User: How can a nanobody cover a helical patch of leucine, isoleucine and phenylalanine while also satisfying the polar and charged groups around it? The target is a bacterial SiaC family regulatory phosphoprotein domain-containing protein.

Target: MENLVFNDLTIEVGEPVSGKIRLDWKGKSNDRQPRKILDPFFVTICDAAKEMQSAIEMHFEDLEYFNSSTITAIIQLIQDLRNKQVPLEIVYDQTMKWQKLSFDALKIFEKKQEGLLKISAIE

Starting nanobody: EVQLVESGGGVVQPGGSLRLSCAASGFTGDVVIDYWYRQAAGIERELIAAIFDDGITSYVDSVKGRFTISRDNSENTMYLQMNSLRAEDTGLYYCARFEIYDDADDPDDRAEISWGQGTLVTVSS

The predicted pose of the binder on its target:
């Protein structure tokens, strides 16, 4: 699977290990319509995750920021993956103010008994 | 400059209803999330409801089905309709707004959360 590289944004796709596909977001996500690029990319990742019976693990600790359009795209992805029964883990750096604010609010989507979304802070 | 002003708090009996309002002014960034938080005496402020810029809403289990967050963009106001109130809903209720500023140079200025002062809700017999 290829990395996403678009303008100032890179999403690095790690080799699948132990039932997880690791994605590392890097740079800046500042496009006004990020879903045009992100949606096809995540269709590919979701299809690979389903074929390999793997979870997706997204890491944001190296991302400098994202705009409001990007967080909307992430929210839609969370809902799409739940509907497709693909487990998603999000890892963010709670020492970064914008990440803490953004991802703490998204914890309201965690349904612990479903086991499909986990949002974890690191330092 | 930026302001969030809550209103609508008061004293109500168990089973009653209140509607909280949060009037917003002075904001210039891209609004990402509007929230309601509450704080009971002696505990941490807790997020209870969120509304996203695309209109999606989310709630913690303790209020789901009883509380409704909404937003009227023409009046720059968000609301929390609270029904079937219980004693454990007593607390100070805050609205908050998360914004992103795409052209800020300092990373600490690229994302901001603004808070209201809070409005007190007391549920007692």
């Amino acid at each position: 699977m290829e990395n996403l590289v678009f303008n100032d944004l890179t999403i690095e796709v790690g080799e699948p290990v132990s039932g997880k596909i690791r994605l590392d977001w890097k740079g800046k996500s500042n496009d006004r319509q990020p879903r045009k690029i992100l949606d096809p990319f995540f269709v590919t990742i979701c299809d690979a995750a389903k074929e390999m019976q793997s979870a997706i693990e997204m890491h944001f600790e190296d991302l400098e920021y994202f705009n409001s359009s990007t967080i909307t795209a992430i929210i839609q992805l969370i809902q799409d993956l739940r509907n497709k029964q693909v487990p998603l883990e999000i890892v963010y750096d709670q020492t970064m103010k914008w990440q803490k604010l953004s991802f703490d609010a998204l914890k309201i989507f965690e349904k612990k008994q479903e086991g499909l979304l986990k949002i974890s802070a690191i330092e | 400059e930026v302001q969030l002003v809550e209103s609508g708090g008061g004293v109500v009996q168990p089973g009653g209803s209140l509607r909280l309002s949060c009037a917003a002014s002075g904001f210039t960034g891209d609004v990402v999330i509007d929230y309601w938080y509450r704080q009971a005496a002696g505990i941490e402020r807790e997020l209870i409801a969120a509304i996203f810029d695309d209109g999606i809403t989310s709630y913690v289990d303790s209020v789901k089905g009883r509380f409704t967050i909404s937003r009227d963009n023409s009046e720059n106001t968000m609301y929390l309709q609270m029904n079937s109130l219980r004693a454990e809903d007593t607390g100070l209720y805050y609205c908050a707004r998360f914004e992103i500023y795409d052209d800020a140079d300092d990373p600490d200025d690229r994302a901001e959360i603004s808070w209201g002062q809070g409005t007190l809700v007391t549920v007692s017999s």

Model: It has to bury nonpolar surface and offer hydrogen bonds where polar groups lose water. The structures and binding effects here are computed, not measured, and may be mistaken. Numbering is sequential along each chain, not an antibody scheme. Each mutant is built on and compared with the best design so far, and only improvements carry forward.

User: What does F98I do in the binder?

Model: Phe98, in CDR3, rests on target Leu101 and Ser102. The substitution brings a large predicted loss. No reliable bound arrangement emerges, perhaps because isoleucine cannot fill the ring's space and nothing else compensates.

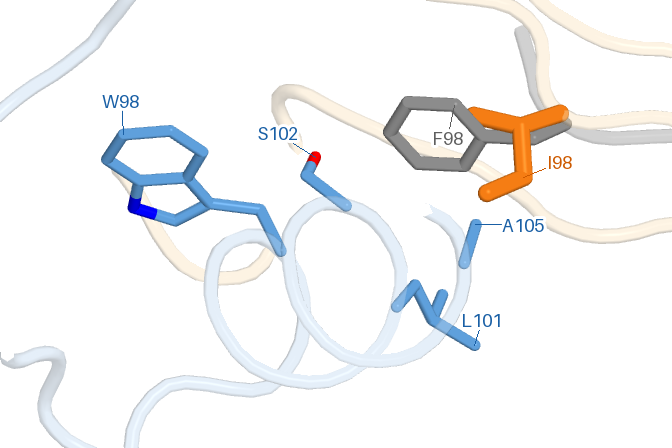
F98I near target Leu101 and Ser102, with the old side chain gray, the new one orange and target residues blue. Throughout, dashed lines are the polar contacts of just the one model drawn; the text counts only contacts that most of the models share.

User: And F52M+F98T+R110M?

Model: CDR2's Phe52 meets target Ile75, Leu106 and Phe109, while CDR3's Phe98 covers target Leu101 and Ser102 and its Arg110 touches target Tyr65. Predicted binding is far weaker. The binder's placement becomes uncertain; losing both rings may remove too much packing, but no single substitution can be blamed.

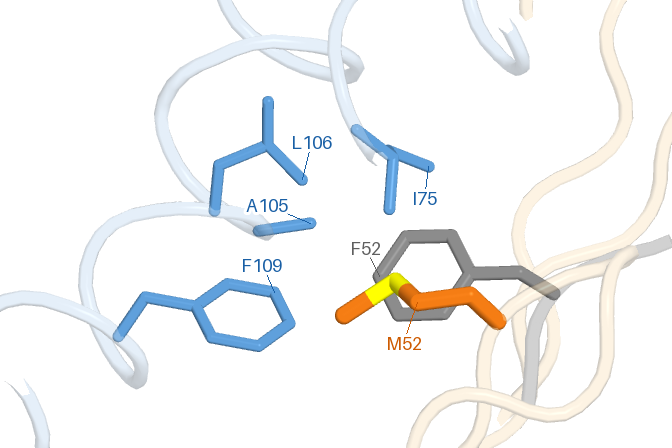
F52M beside target Ile75, Leu106 and Phe109.

User: What about A50Y+F52Y+F98A?

Model: Ala50, in CDR2, grazes target Ile108, and both phenylalanines sit as just described. Predicted affinity is about unchanged. The binder shifts: its Tyr50 meets target Ala105 and Ile108, Tyr52 moves to target Ser68 and Ile71, and Ala98 touches target Leu101. The rearranged packing may offset the missing CDR3 ring. The starting design stays.

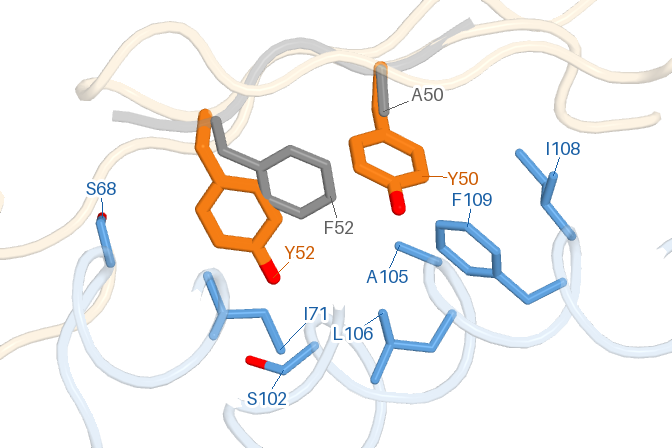
A50Y+F52Y near target Ser68, Ile71, Ala105 and Ile108, with the old binder overlaid on the new pose.

User: How does I56S+D102S fare?

Model: CDR2's Ile56 brushes target Ile75, Gln76 and Gln79; CDR3's Asp102 skims target Tyr65 and Asn67. The pair is predicted to diminish binding. Ser102 hydrogen-bonds to target Tyr65, but Ser56 only grazes target Gln79. Lost nonpolar surface or lost charge may outweigh the new bond.

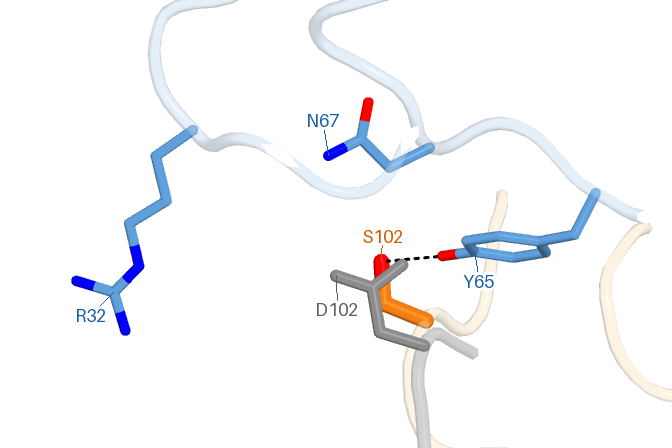
D102S beside target Tyr65 and Asn67.

User: What happens with S58N?

Model: Ser58, in CDR2, lies against target Ile108 and Phe109. Predicted affinity increases, making this the best design so far. Asn58 keeps those contacts and hydrogen-bonds to target Lys111, while binder Asp30 gains a bond to target Ser68. These added polar partnerships probably help.

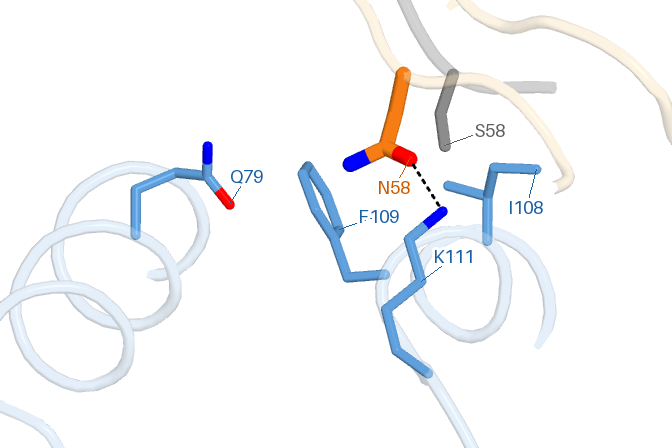
S58N beside target Ile108, Phe109 and Lys111.

User: And P107S?

Model: CDR3's Pro107 makes only glancing contact with target Trp98. The predicted loss is large, with no dependable model of the complex. So faint a contact does not explain this; proline's rigid backbone may help shape the loop.

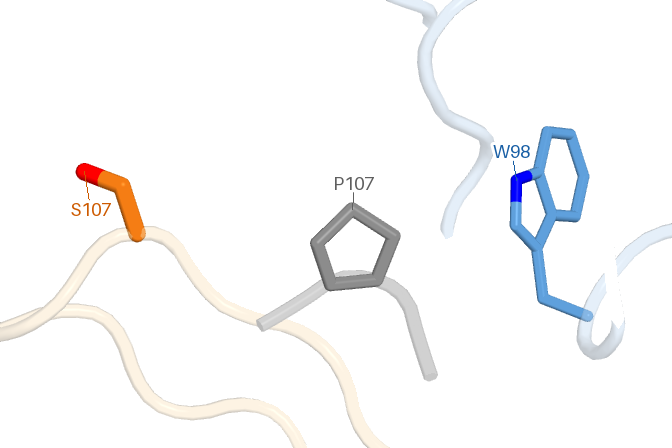
P107S near target Trp98, overlaid on the earlier design's pose.

User: What does R110I do?

Model: Binder Arg110 leans on target Tyr65. Predicted affinity decreases sharply, and the binder cannot be placed reliably. Arginine's long chain and flat, charged tip may suit an aromatic neighbor better than short, branched isoleucine does.

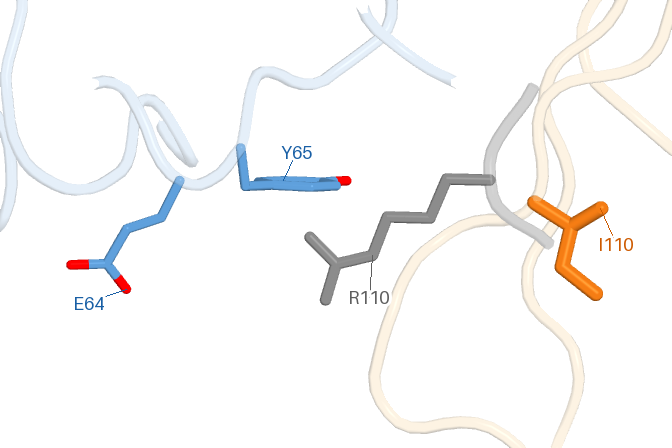
R110I near target Glu64 and Tyr65, overlaid on the earlier design's pose.

User: How about F52P?

Model: Binder Phe52 now contacts target Ile75, Ile108 and Phe109. Predicted binding holds roughly steady, so the substitution is not kept. Pro52 still reaches target Ile75 and Phe109, and binder Ile33 gains contact with that isoleucine, though binder Glu112 loses its salt bridge to target Lys97. The aromatic ring seems dispensable when neighbors share the packing.

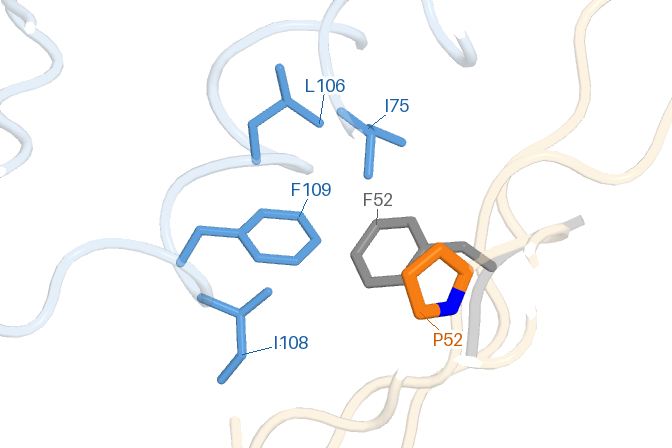
F52P beside target Ile75, Ile108 and Phe109.

User: What about V32W+I33M?

Model: In CDR1, Val32 touches target Ile71 and Ile33 touches target Ala105. This mutant gives a predicted loss. Neither replacement keeps a stable contact, and hydrogen bonds from binder Asp30 and Asn58 disappear. Tryptophan may be too bulky here, although its effect is not isolated.

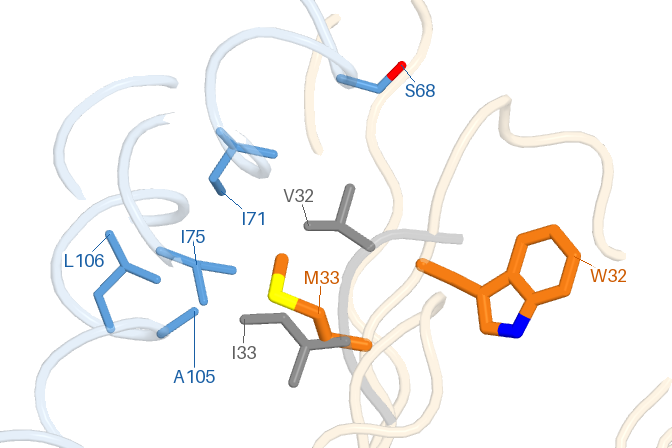
V32W+I33M near target Ile71, Ile75 and Ala105.

User: And F98S?

Model: Binder Phe98 lies on the target helix bearing Leu101 and Ser102. Serine is predicted to diminish binding greatly. No convincing complex remains, plausibly because a small polar group leaves nonpolar surface uncovered, with no added bulk elsewhere.

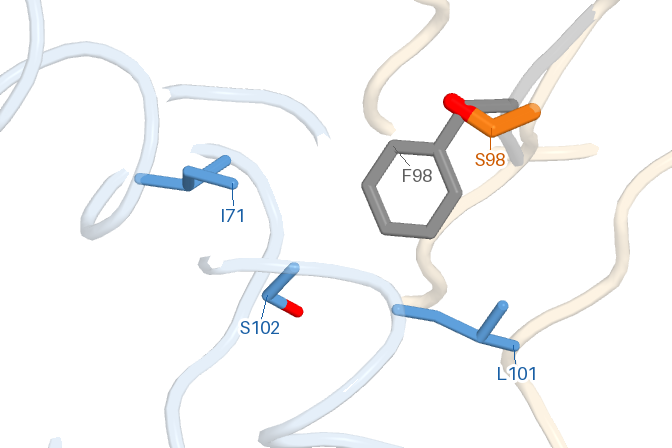
F98S near target Leu101 and Ser102, overlaid on the earlier design's pose.

User: What comes of Y35W+N58Q+D108G?

Model: CDR1's Tyr35 touches target Ala105, and CDR2's Asn58 bonds to target Lys111 beside Ile108 and Phe109. CDR3's Asp108 contacts target Lys97, bonding through its own backbone. Predicted binding is much weaker, and the bound arrangement is unresolved. Larger side chains may crowd the interface, or glycine may loosen the loop.

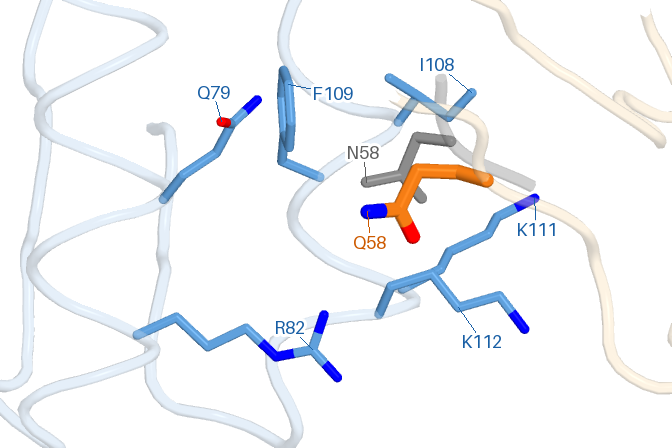
N58Q beside target Ile108, Phe109 and Lys111.

User: How does I100W+D102Y fare?

Model: In CDR3, Ile100 meets target Asn67 and Ser68, while Asp102 hydrogen-bonds to target Tyr65 and Ser68. Predicted affinity decreases. Trp100 reaches target Tyr65, Phe66 and Trp98, but Tyr102 merely brushes target Asn67 and Ser68. The new aromatic packing apparently fails to repay the lost hydrogen bonds.

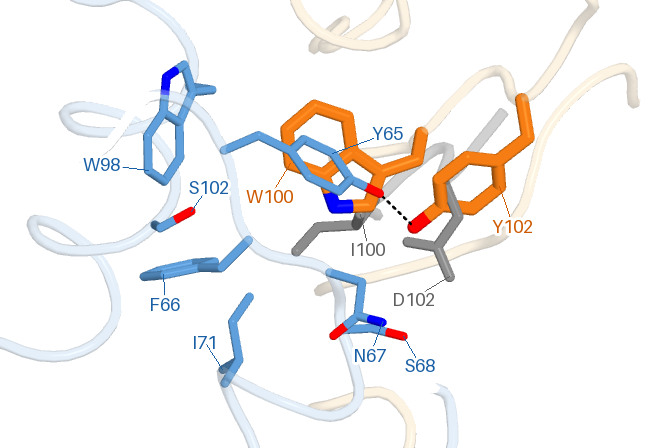
I100W+D102Y near target Tyr65, Phe66, Ser68 and Trp98.

User: And D30N+V32I?

Model: CDR1's Asp30 hydrogen-bonds to target Ser68, and its Val32 touches target Ile71. The pair is predicted to boost binding and carries forward. Asn30 touches target Ser68 without the bond, Ile32 spans target Ser68 and Ile71, and binder Phe98 also reaches the latter. Modest extra bulk may improve the fit, though removing the charge could matter too.

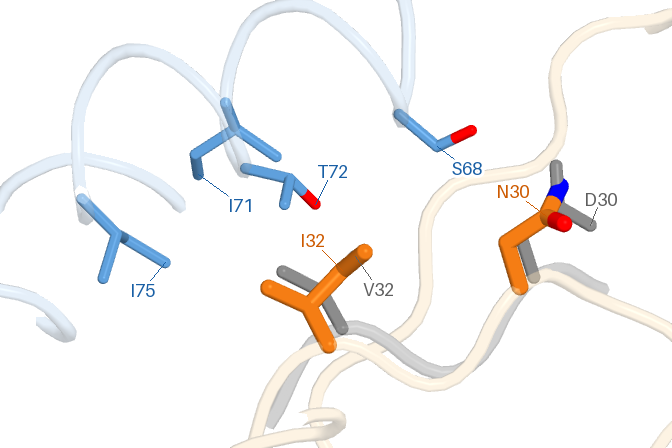
D30N+V32I beside target Ser68 and Ile71.

User: What about I33M+F52S+N58S?

Model: Binder Ile33 touches target Ala105, Phe52 covers target Ile75, Ile108 and Phe109, and Asn58 bonds to target Lys111. Predicted binding is stronger, so all three are kept. Met33 now lies on target Ile75 and Phe109, and Ser52 still touches the former. Ser58 bonds to target Lys111 and the backbone of Ile108, so asparagine is not required for the lysine bond. Flexible methionine may use space the ring vacates, which it lacks in V32W+I33M.

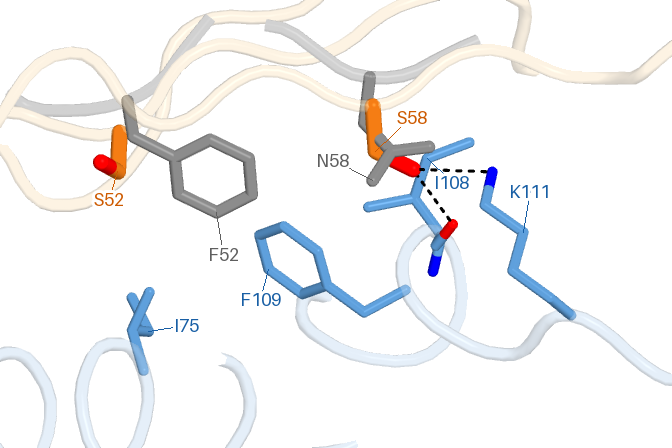
F52S+N58S near target Ile75, Ile108, Phe109 and Lys111.

User: What does I32V+S52M+F98S do?

Model: Binder Ile32 meets target Ser68 and Ile71, Ser52 touches target Ile75, and Phe98 covers target Leu101, Ser102 and Ala105. A large predicted loss follows. Ser98 makes no lasting contact, and Val32 keeps only target Ile71. Met52 contacts target Ile75 and Phe109, but binder Met33 loses both. Given F98S alone, the missing ring is probably a major cause.

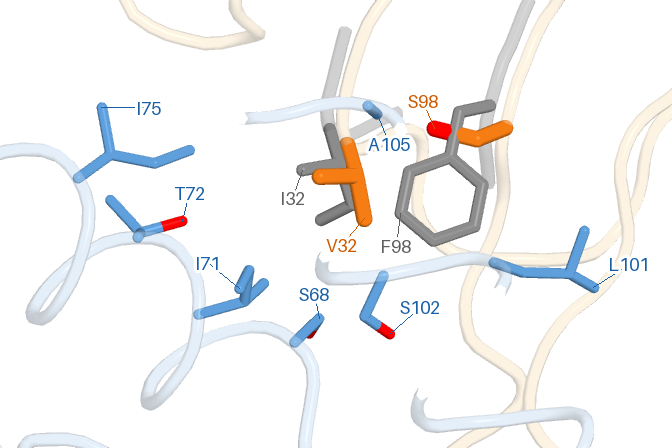
I32V+F98S near target Ser68, Ile71, Leu101 and Ala105.

User: Which design is best overall, and what does this target want?

Model: The best carries D30N+V32I+I33M+F52S, with position 58 back at serine. Its predicted binding is far stronger than the start's, and its interface is confidently modelled.

Final nanobody: EVQLVESGGGVVQPGGSLRLSCAASGFTGNVIMDYWYRQAAGIERELIAAISDDGITSYVDSVKGRFTISRDNSENTMYLQMNSLRAEDTGLYYCARFEIYDDADDPDDRAEISWGQGTLVTVSS

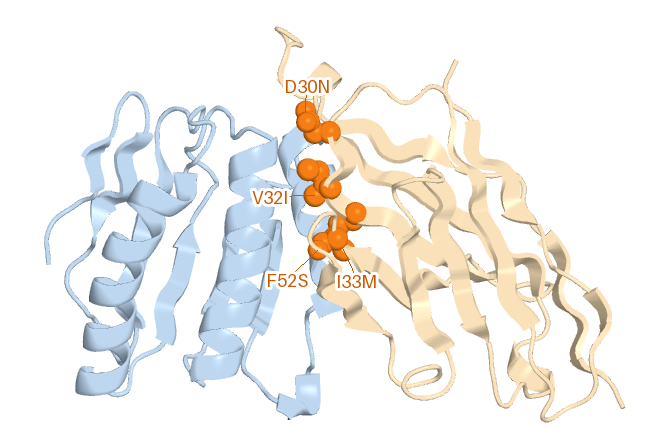
The final complex, with the target pale blue, the binder pale orange and side chains differing from the start as orange spheres.

The predictions favor a nonpolar center: binder Phe98 on target Leu101, Ser102 and Ala105, a medium aliphatic residue at binder position 32 on target Ile71, and cover for target Ile75 and Phe109, best supplied here by binder Met33 alongside a small Ser52.

Around it, they favor compact hydrogen-bonding groups: serine or asparagine at binder position 58 for target Lys111, and binder Asp102 for target Ser68. The best design also keeps Tyr35, bonded to the backbone of target Ala105.

They argue for retaining binder Pro107 and Arg110, and against shrinking Phe98 without compensating packing. Bulky aromatics at binder positions 32, 100 and 102 also look unfavorable, though that evidence comes only from combined substitutions.